# Designing a minibinder against a Phenylobacterium glutathione S-transferase domain protein

The target is a glutathione S-transferase C-terminal domain-containing protein from Phenylobacterium sp., and the sequence used here may be a single domain of it.

Target sequence: MVENHFGWTMVHTRWLTPENFAKGPAHFFDQMPPTVQENVRREAQGRVAESVRAVGVGRHAEAEILALGVRSLAALSALLGDKPFMMGPRPTSVDAVAFGMLAGVLTPFFEAPLRDRAMTFGNLTAYVDHMMAGIYPEFAWTPLNLPAQRVAA

Starting binder, 93 residues: GNYVKAVELKLKNGIKLLIFAVFEDDSVAIALLVNVKGNFYPAFISFPADSSDEEIKKALKKLLRKSARLYGVISDDEDEIEEFAEKILKKIR

Modelled complex:
């Protein structure tokens, strides 16, 4: 359920809003011959729109998906509390899903209402920063927060 | 106890695959984060901990197809999917 809510919200926001499409997914097609790039982009965007429509995401479903996403953020924040990982001192399968979805939601590149709400949960942003630093120390991740004091240590 | 493996694979055109695998007593959960110009596109799969290498590779191919279909950021060519699944399997084993 959490994966489905965030997944379709991210798909809609990135592919079906003009500004986000132009700066993000439109570039997936930069390696196509220039003479066909616009047509390929239009066709790909149309397939995404059909997929979003087929799962019942319309005007009302979009607002409901955002609201469910926000409730999921609040639930994850409450579950995490001040722990280093969702279930305690070590990662579990819950962290695979939580980290993956939160990293996707917290991508600073897109104009996204769900991201704006996610940024208000300080422990979730700190969690993503902590996971990125620990798992991918060589990946260039710009911290979402100032480095936290070692309060949870 | 649980353990984790993290894999980074660089694809053509500046696309990166970041794999986060969590191994538990009875299951493995994998997050695939496709990174394009700093943007993450997540996909997920899980499977039993006692899965064979062939079953794991099949699950990885399913994960890659899911990411290709949802985000359009990686190839849906079956030969390339097989190649990537094999590279990931070798890194997490």
């Amino acid at each position: 359920m959490v994966e489905n809510h965030f997944g379709w919200t991210m798909v809609h926001t990135r592919w079906l809003t003009p500004e986000n499409f132009a700066k993000g997914p439109a570039h997936f097609f930069d390696q196509m011959p220039p003479t066909v790039q616009e047509n390929v982009r239009r066709e790909a965007q149309g397939r995404v729109a059909e997929s979003v429509r087929a799962v019942g995401v319309g005007r009302h479903a979009e607002a409901e998906i955002l609201a469910l996403g926000v409730r999921s953020l609040a639930a994850l924040s409450a579950l995490l509390g001040d722990k280093p990982f969702m279930m305690g001192p070590r990662p579990t399968s819950v962290d695979a899903v939580a980290f993956g979805m939160l990293a996707g939601v917290l991508t600073p590149f897109f104009e996204a209402p769900l991201r704006d709400r996610a940024m208000t949960f300080g422990n979730l942003t700190a969690y993503v920063d902590h996971m990125m630093a620990g798992i991918y120390p060589e990946f260039a991740w710009t911290p979402l927060n100032l480095p936290a004091q070692r309060v949870a240590a | 106890g649980n353990y984790v493996k993290a894999v980074e694979l660089k694809l053509k055109n500046g696309i990166k695959l970041l794999i986060f695998a969590v191994f538990e007593d009875d299951s493995v959960a994998i997050a695939l984060l496709v990174n394009v110009k700093g943007n993450f596109y997540p996909a997920f799969i899980s499977f039993p901990a006692d899965s064979s290498d062939e079953e794991i590779k099949k699950a990885l191919k399913k994960l890659l197809r899911k990411s290709a279909r949802l985000y359009g950021v990686i190839s849906d060519d079956e030969d390339e999917i097989e190649e990537f699944a094999e590279k990931i399997l070798k890194k997490i084993r």

The site on the target includes helical residues around M10 to W15, F28, S93 to G104 and M131 to I135, along with loop residues such as P91, T107, Y136, F139 and W141. The binder faces it mainly with four strands.

All structures and changes in binding described here come from a computer model's assessment of predicted interfaces, and none is measured. Each variant makes two replacements in the baseline, the best binder up to that point.

## 1. Positions 27 and 37

The first variant changes S to K at position 27, in strand 3, and K to E at position 37, in a loop. S27 has no consistent partner, while K37 rests against target H27.

The variant is predicted to bind better and becomes the baseline. K27 forms a hydrogen bond to target S93, and E37 makes no lasting contact. The longer reach of lysine may help, although the charge reversal at position 37 could also contribute.

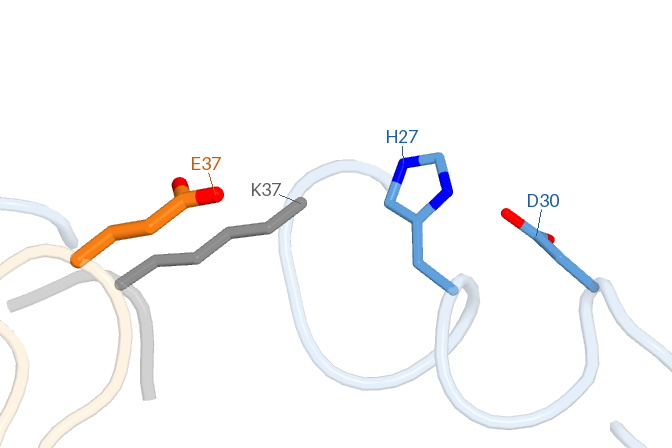
K to E at position 37 near target H27 and D30, with the old side chain gray, the new one orange and target residues blue. The close-ups each come from a single predicted structure, whose polar contacts are dashed; the text counts only contacts that most of the models share.

## 2. Positions 24 and 44

The replacements are E to D at loop position 24 and F to Y at position 44, in strand 4. E24 hydrogen-bonds to the backbone and side chain of target S93, and F44 lies against target E3, A96, V97, G100 and M101.

Computed binding goes down, so the baseline stays. D24 keeps only the side-chain bond to target S93, and binder K27 loses its own. Y44 bonds to the backbone of target M101 but leaves E3 and A96. Aspartate may be too short, or the tyrosine hydroxyl costly to bury.

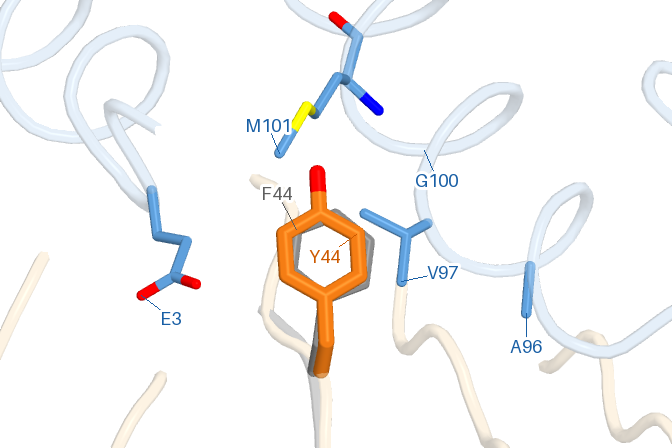
F to Y at position 44 among target E3, A96, V97, G100 and M101.

## 3. Positions 24 and 42

This variant pairs E to R at position 24 with P to M at position 42, in strand 4. E24 bonds to target S93, and P42 sits against target M10, G100 and M101.

The calculation strongly disfavors the pair, and it is dropped. No reliable binding arrangement emerges, so there are no new contacts to interpret. Arginine cannot accept hydrogen bonds as glutamate does, and methionine may crowd the target helix.

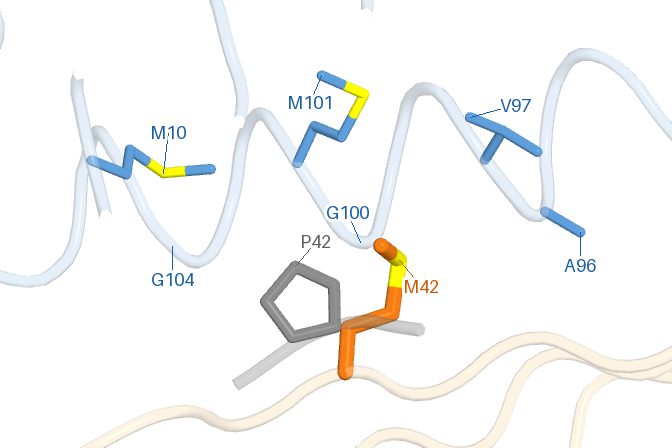
P to M at position 42, with target residues including M10, G100 and M101.

## 4. Positions 42 and 72

Here the changes are P to A at position 42 and G to F at loop position 72. P42 touches target M10, G100 and M101, while G72 only grazes target F28.

This variant is predicted to bind worse and is not kept. F72 now lies against target F28, but A42 reaches only target G100. The new aromatic contact may be too little to offset the lost proline packing.

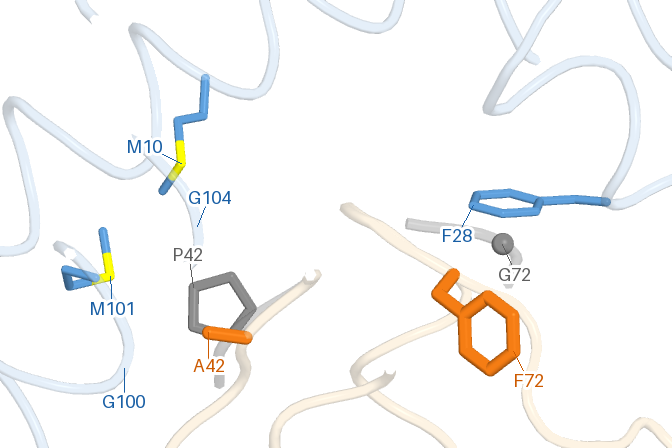
P to A at position 42 and G to F at position 72, near target M10, F28, G100 and M101.

## 5. Positions 6 and 20

A to I at position 6, in strand 1, accompanies F to Q at position 20, in strand 2. A6 touches target I135 and Y136. F20 nestles among target D95, A96, M131 and I135, and its backbone bonds to target Y136.

The combination is predicted to be severely damaging and is discarded. The binder cannot be placed with confidence. Glutamine plausibly suits the largely nonpolar pocket poorly, and isoleucine may overfill the space alanine occupies.

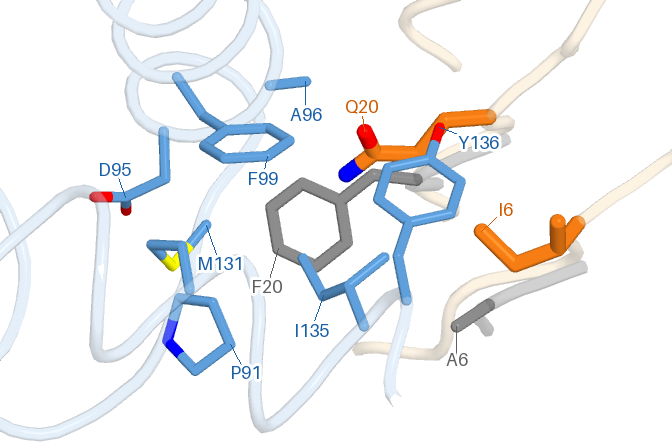
F to Q at position 20 and A to I at position 6, near target A96, M131, I135 and Y136.

## 6. Positions 7 and 63

The replacements are V to I at position 7, in strand 1, and L to A at position 63, in the binder's helix. V7 brushes target Y136, and L63 has no regular contact with the target.

The effect is predicted to be neutral, and the baseline is unchanged. I7 and A63 remain just as peripheral, which probably explains the result.

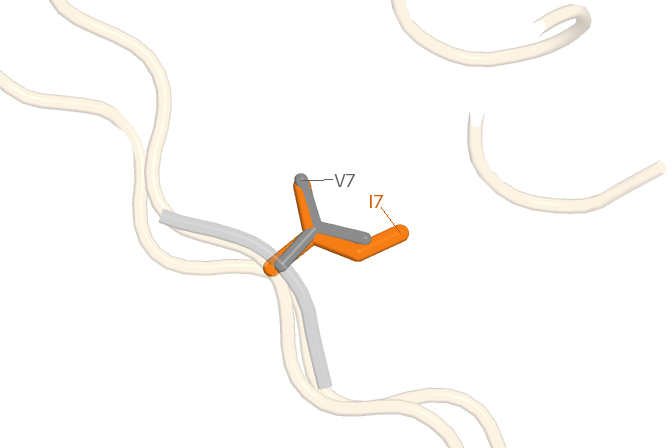
V to I at position 7, with no target residue near enough to be drawn.

## 7. Positions 41 and 42

Two neighbors in strand 4 change: Y to L at position 41 and P to V at position 42. Y41 leans on target R14, and P42 on target M10, G100 and M101.

The calculation disfavors this variant, and neither replacement is kept. L41 meets target F28 instead of R14, and V42 retains only target G100. The backbone bond to target T107 moves from binder F40 to G38, and binder L33 loses target F99. The strand appears to settle differently, perhaps less snugly.

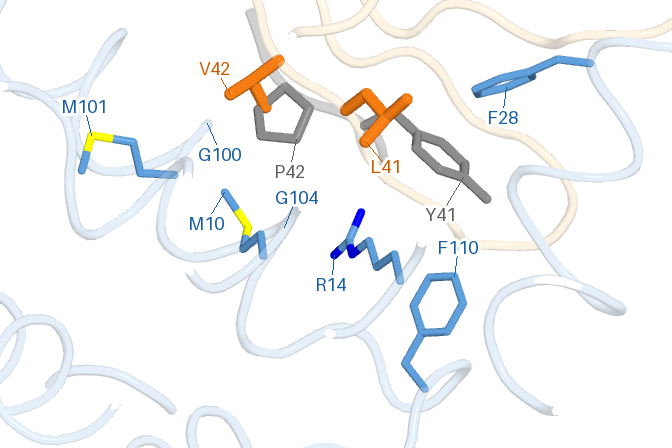
Y to L at position 41 and P to V at position 42, near target M10, R14, F28, G100 and M101.

## 8. Positions 8 and 40

This variant combines E to L at position 8, in strand 1, with F to L at position 40, in strand 4. E8 skims target F139. F40 contacts target A103, M132, F139 and W141, and its backbone bonds to target R14 and T107.

Computed binding goes up, and both replacements enter the baseline. L8 lightly touches target Y136, E138 and F139. L40 loses target M132 and the T107 bond but keeps the other partners, and a few contacts elsewhere also disappear. The contacts do not readily explain the gain, though removing a negative charge near target E138 may help.

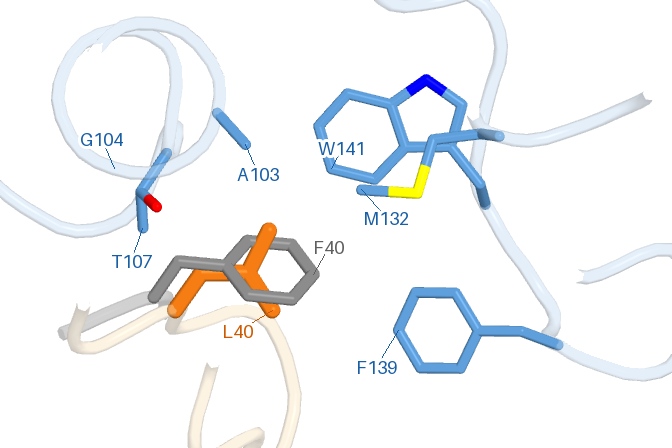
F to L at position 40 among target A103, T107, M132, F139 and W141.

## 9. Positions 24 and 40

The changes are E to T at position 24 and L to S at position 40. E24 bonds to target S93, while L40 touches target A103, F139 and W141 and bonds through its backbone to target R14.

The variant is predicted to bind much worse and is set aside. T24 has no stable partner, and S40 scarcely reaches target R14. Losing a polar anchor and a hydrophobic one together probably accounts for the large drop.

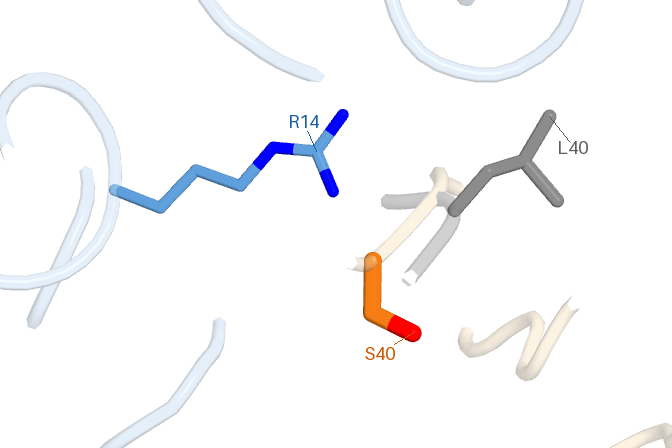
L to S at position 40 near target R14, with the old binder laid onto the new pose.

## 10. Positions 18 and 40

L to F at position 18, in strand 2, comes with L to F at position 40. L18 rests on target Y136 and F139, and L40 on target A103, F139 and W141.

Computed binding is about the same, so the baseline keeps both leucines. F18 has the same partners as before. F40 recovers target M132 and the T107 bond, while binder N35 loses target F139. Either hydrophobic residue seems acceptable at these positions, which suggests, without proving it, that position 8 matters in variant 8.

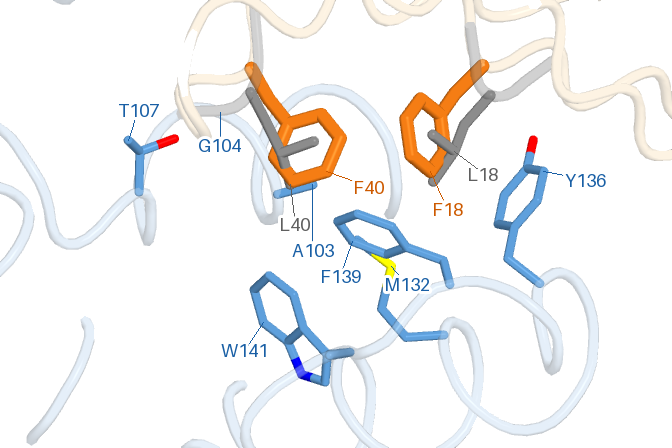
L to F at positions 18 and 40, near target A103, M132, Y136, F139 and W141.

## 11. Positions 20 and 27

This variant makes F to N at position 20 and K to Q at position 27. F20 contacts target D95, A96, M131 and I135, and in this baseline K27 only brushes target S93.

The pair is predicted to be deleterious and is not carried forward. Q27 bonds to target S93. N20 adds a side-chain bond to its backbone bond with target Y136, but of the pocket residues it touches only I135. The new hydrogen bonds apparently cannot make up for a buried ring.

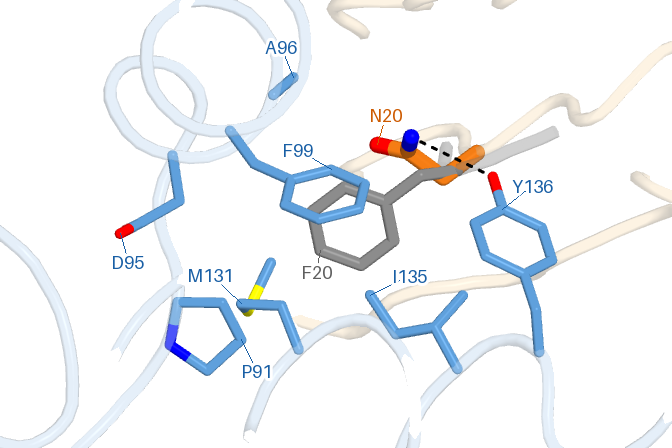
F to N at position 20 among target D95, A96, M131, I135 and Y136.

## 12. Positions 22 and 42

The replacements are V to L at position 22, in strand 2, and P to T at position 42. V22 sits against target T92 and S93, and P42 against target M10.

Computed binding goes down sharply, leaving the baseline in place. The model finds no convincing complex, so the cause is uncertain. Leucine may be too large here, or threonine may substitute poorly for proline's nonpolar ring.

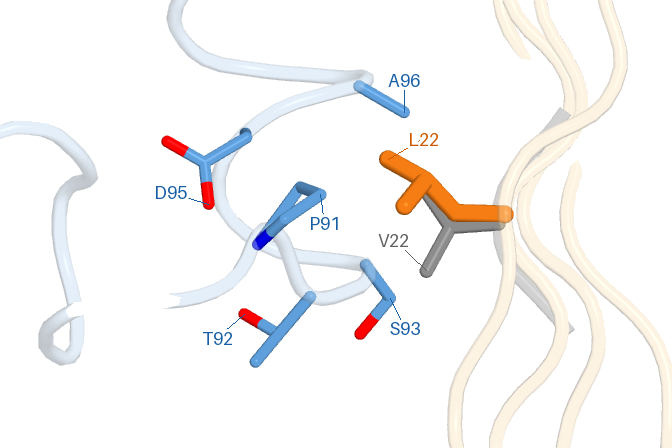
V to L at position 22 beside target P91, T92, S93, D95 and A96.

## 13. Positions 16 and 33

K to D at position 16, in strand 2, is paired with L to A at position 33, in strand 3. K16 lies along target F139, and L33 covers target F99, G100 and A103.

The variant is heavily disfavored by the calculation and is dropped. D16 hardly reaches target F139, A33 loses contact, and binder F44 comes away from target G100 and M101. Alanine likely leaves a central cavity, and aspartate may be repelled by target E138.

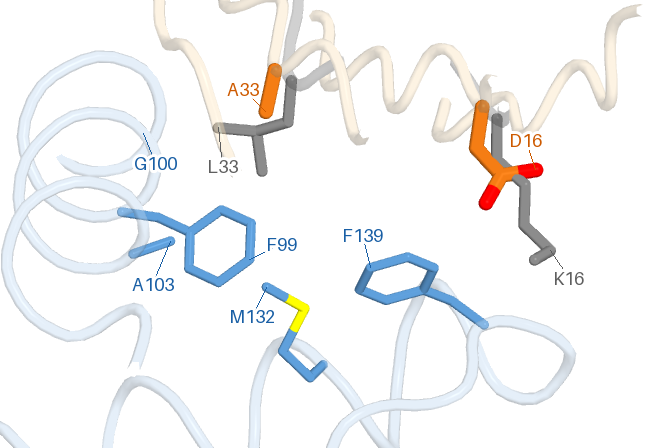
L to A at position 33 and K to D at position 16, near target F99, G100, A103 and F139.

## 14. Positions 15 and 20

Both changes fall in strand 2: I to V at position 15 and F to Y at position 20. I15 has no persistent contact, and F20 occupies the pocket of target D95, A96, M131 and I135.

They are predicted to be tolerated, with no clear gain, and the baseline stays. V15 remains uninvolved, and Y20 keeps every contact of phenylalanine. Together with variants 5 and 11, this suggests that the pocket prefers an aromatic ring.

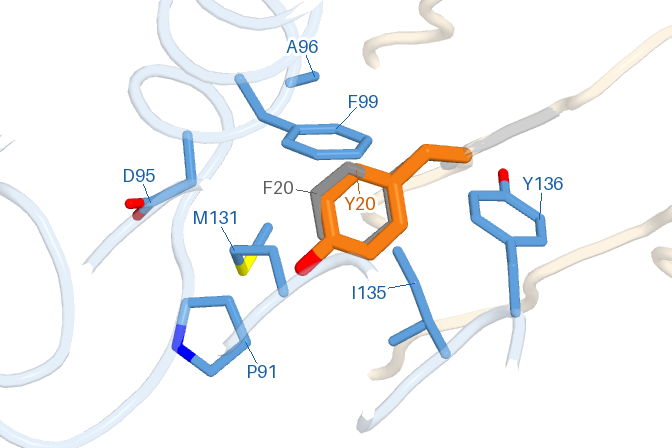
F to Y at position 20 among target D95, A96, M131, I135 and Y136.

## 15. Positions 4 and 70

This variant changes V to S at position 4, in strand 1, and L to E at position 70, in the helix. V4 rests on target P91, and L70 grazes target W15.

The pair is predicted to be beneficial and joins the baseline. S4 and E70 only lightly touch target P91 and W15, respectively, while binder F20 gains contact with target P91. A small shift in seating may help, but the contacts offer no firm explanation.

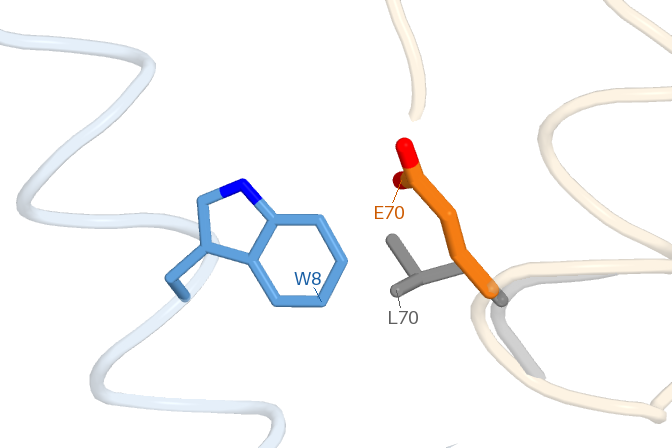
L to E at position 70 near target W8, with the old binder laid onto the new pose.

## The resulting design

Variant 15 is the best overall and is predicted to bind far better than the starting binder. It carries K27 and E37 from variant 1, L8 and L40 from variant 8, and its own S4 and E70. Its interface is modelled with confidence.

Final sequence: GNYSKAVLLKLKNGIKLLIFAVFEDDKVAIALLVNVEGNLYPAFISFPADSSDEEIKKALKKLLRKSAREYGVISDDEDEIEEFAEKILKKIR

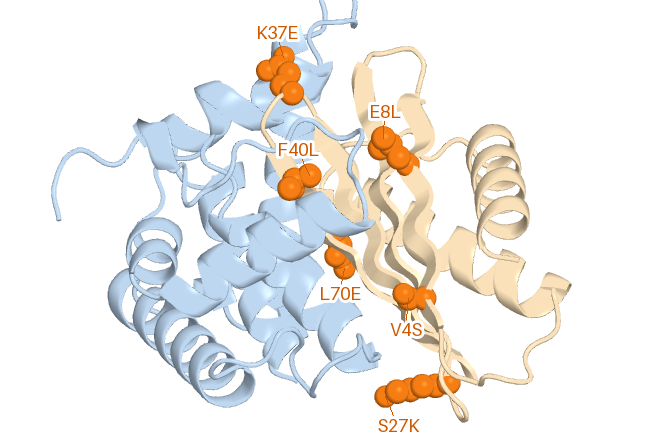
The final complex, with the target pale blue, the binder pale orange and side chains that differ from the start as orange spheres.

## What this target wants from a binder

The predictions favor a hydrophobic sheet face laid over the target helix around A96 to A103. Because replacements come in pairs, the needs of individual positions are inferred. Binder position 20 suits F or Y, reaching toward target M131 and I135. Position 33 suits leucine's bulk over target G100, and positions 18 and 40 accept L or F beside target F139. Every variant that replaces P42 fares worse, and V22 and F44 are also best retained.

At the edge, the predictions favor glutamate at position 24, which reaches both the backbone and side chain of target S93. Each favored variant includes a change at a peripheral position, so the rim looks like the place to explore. The changes to avoid are small or strongly polar side chains at positions 20, 33 and 40, loss of E24 or P42, and trading buried packing for an extra hydrogen bond.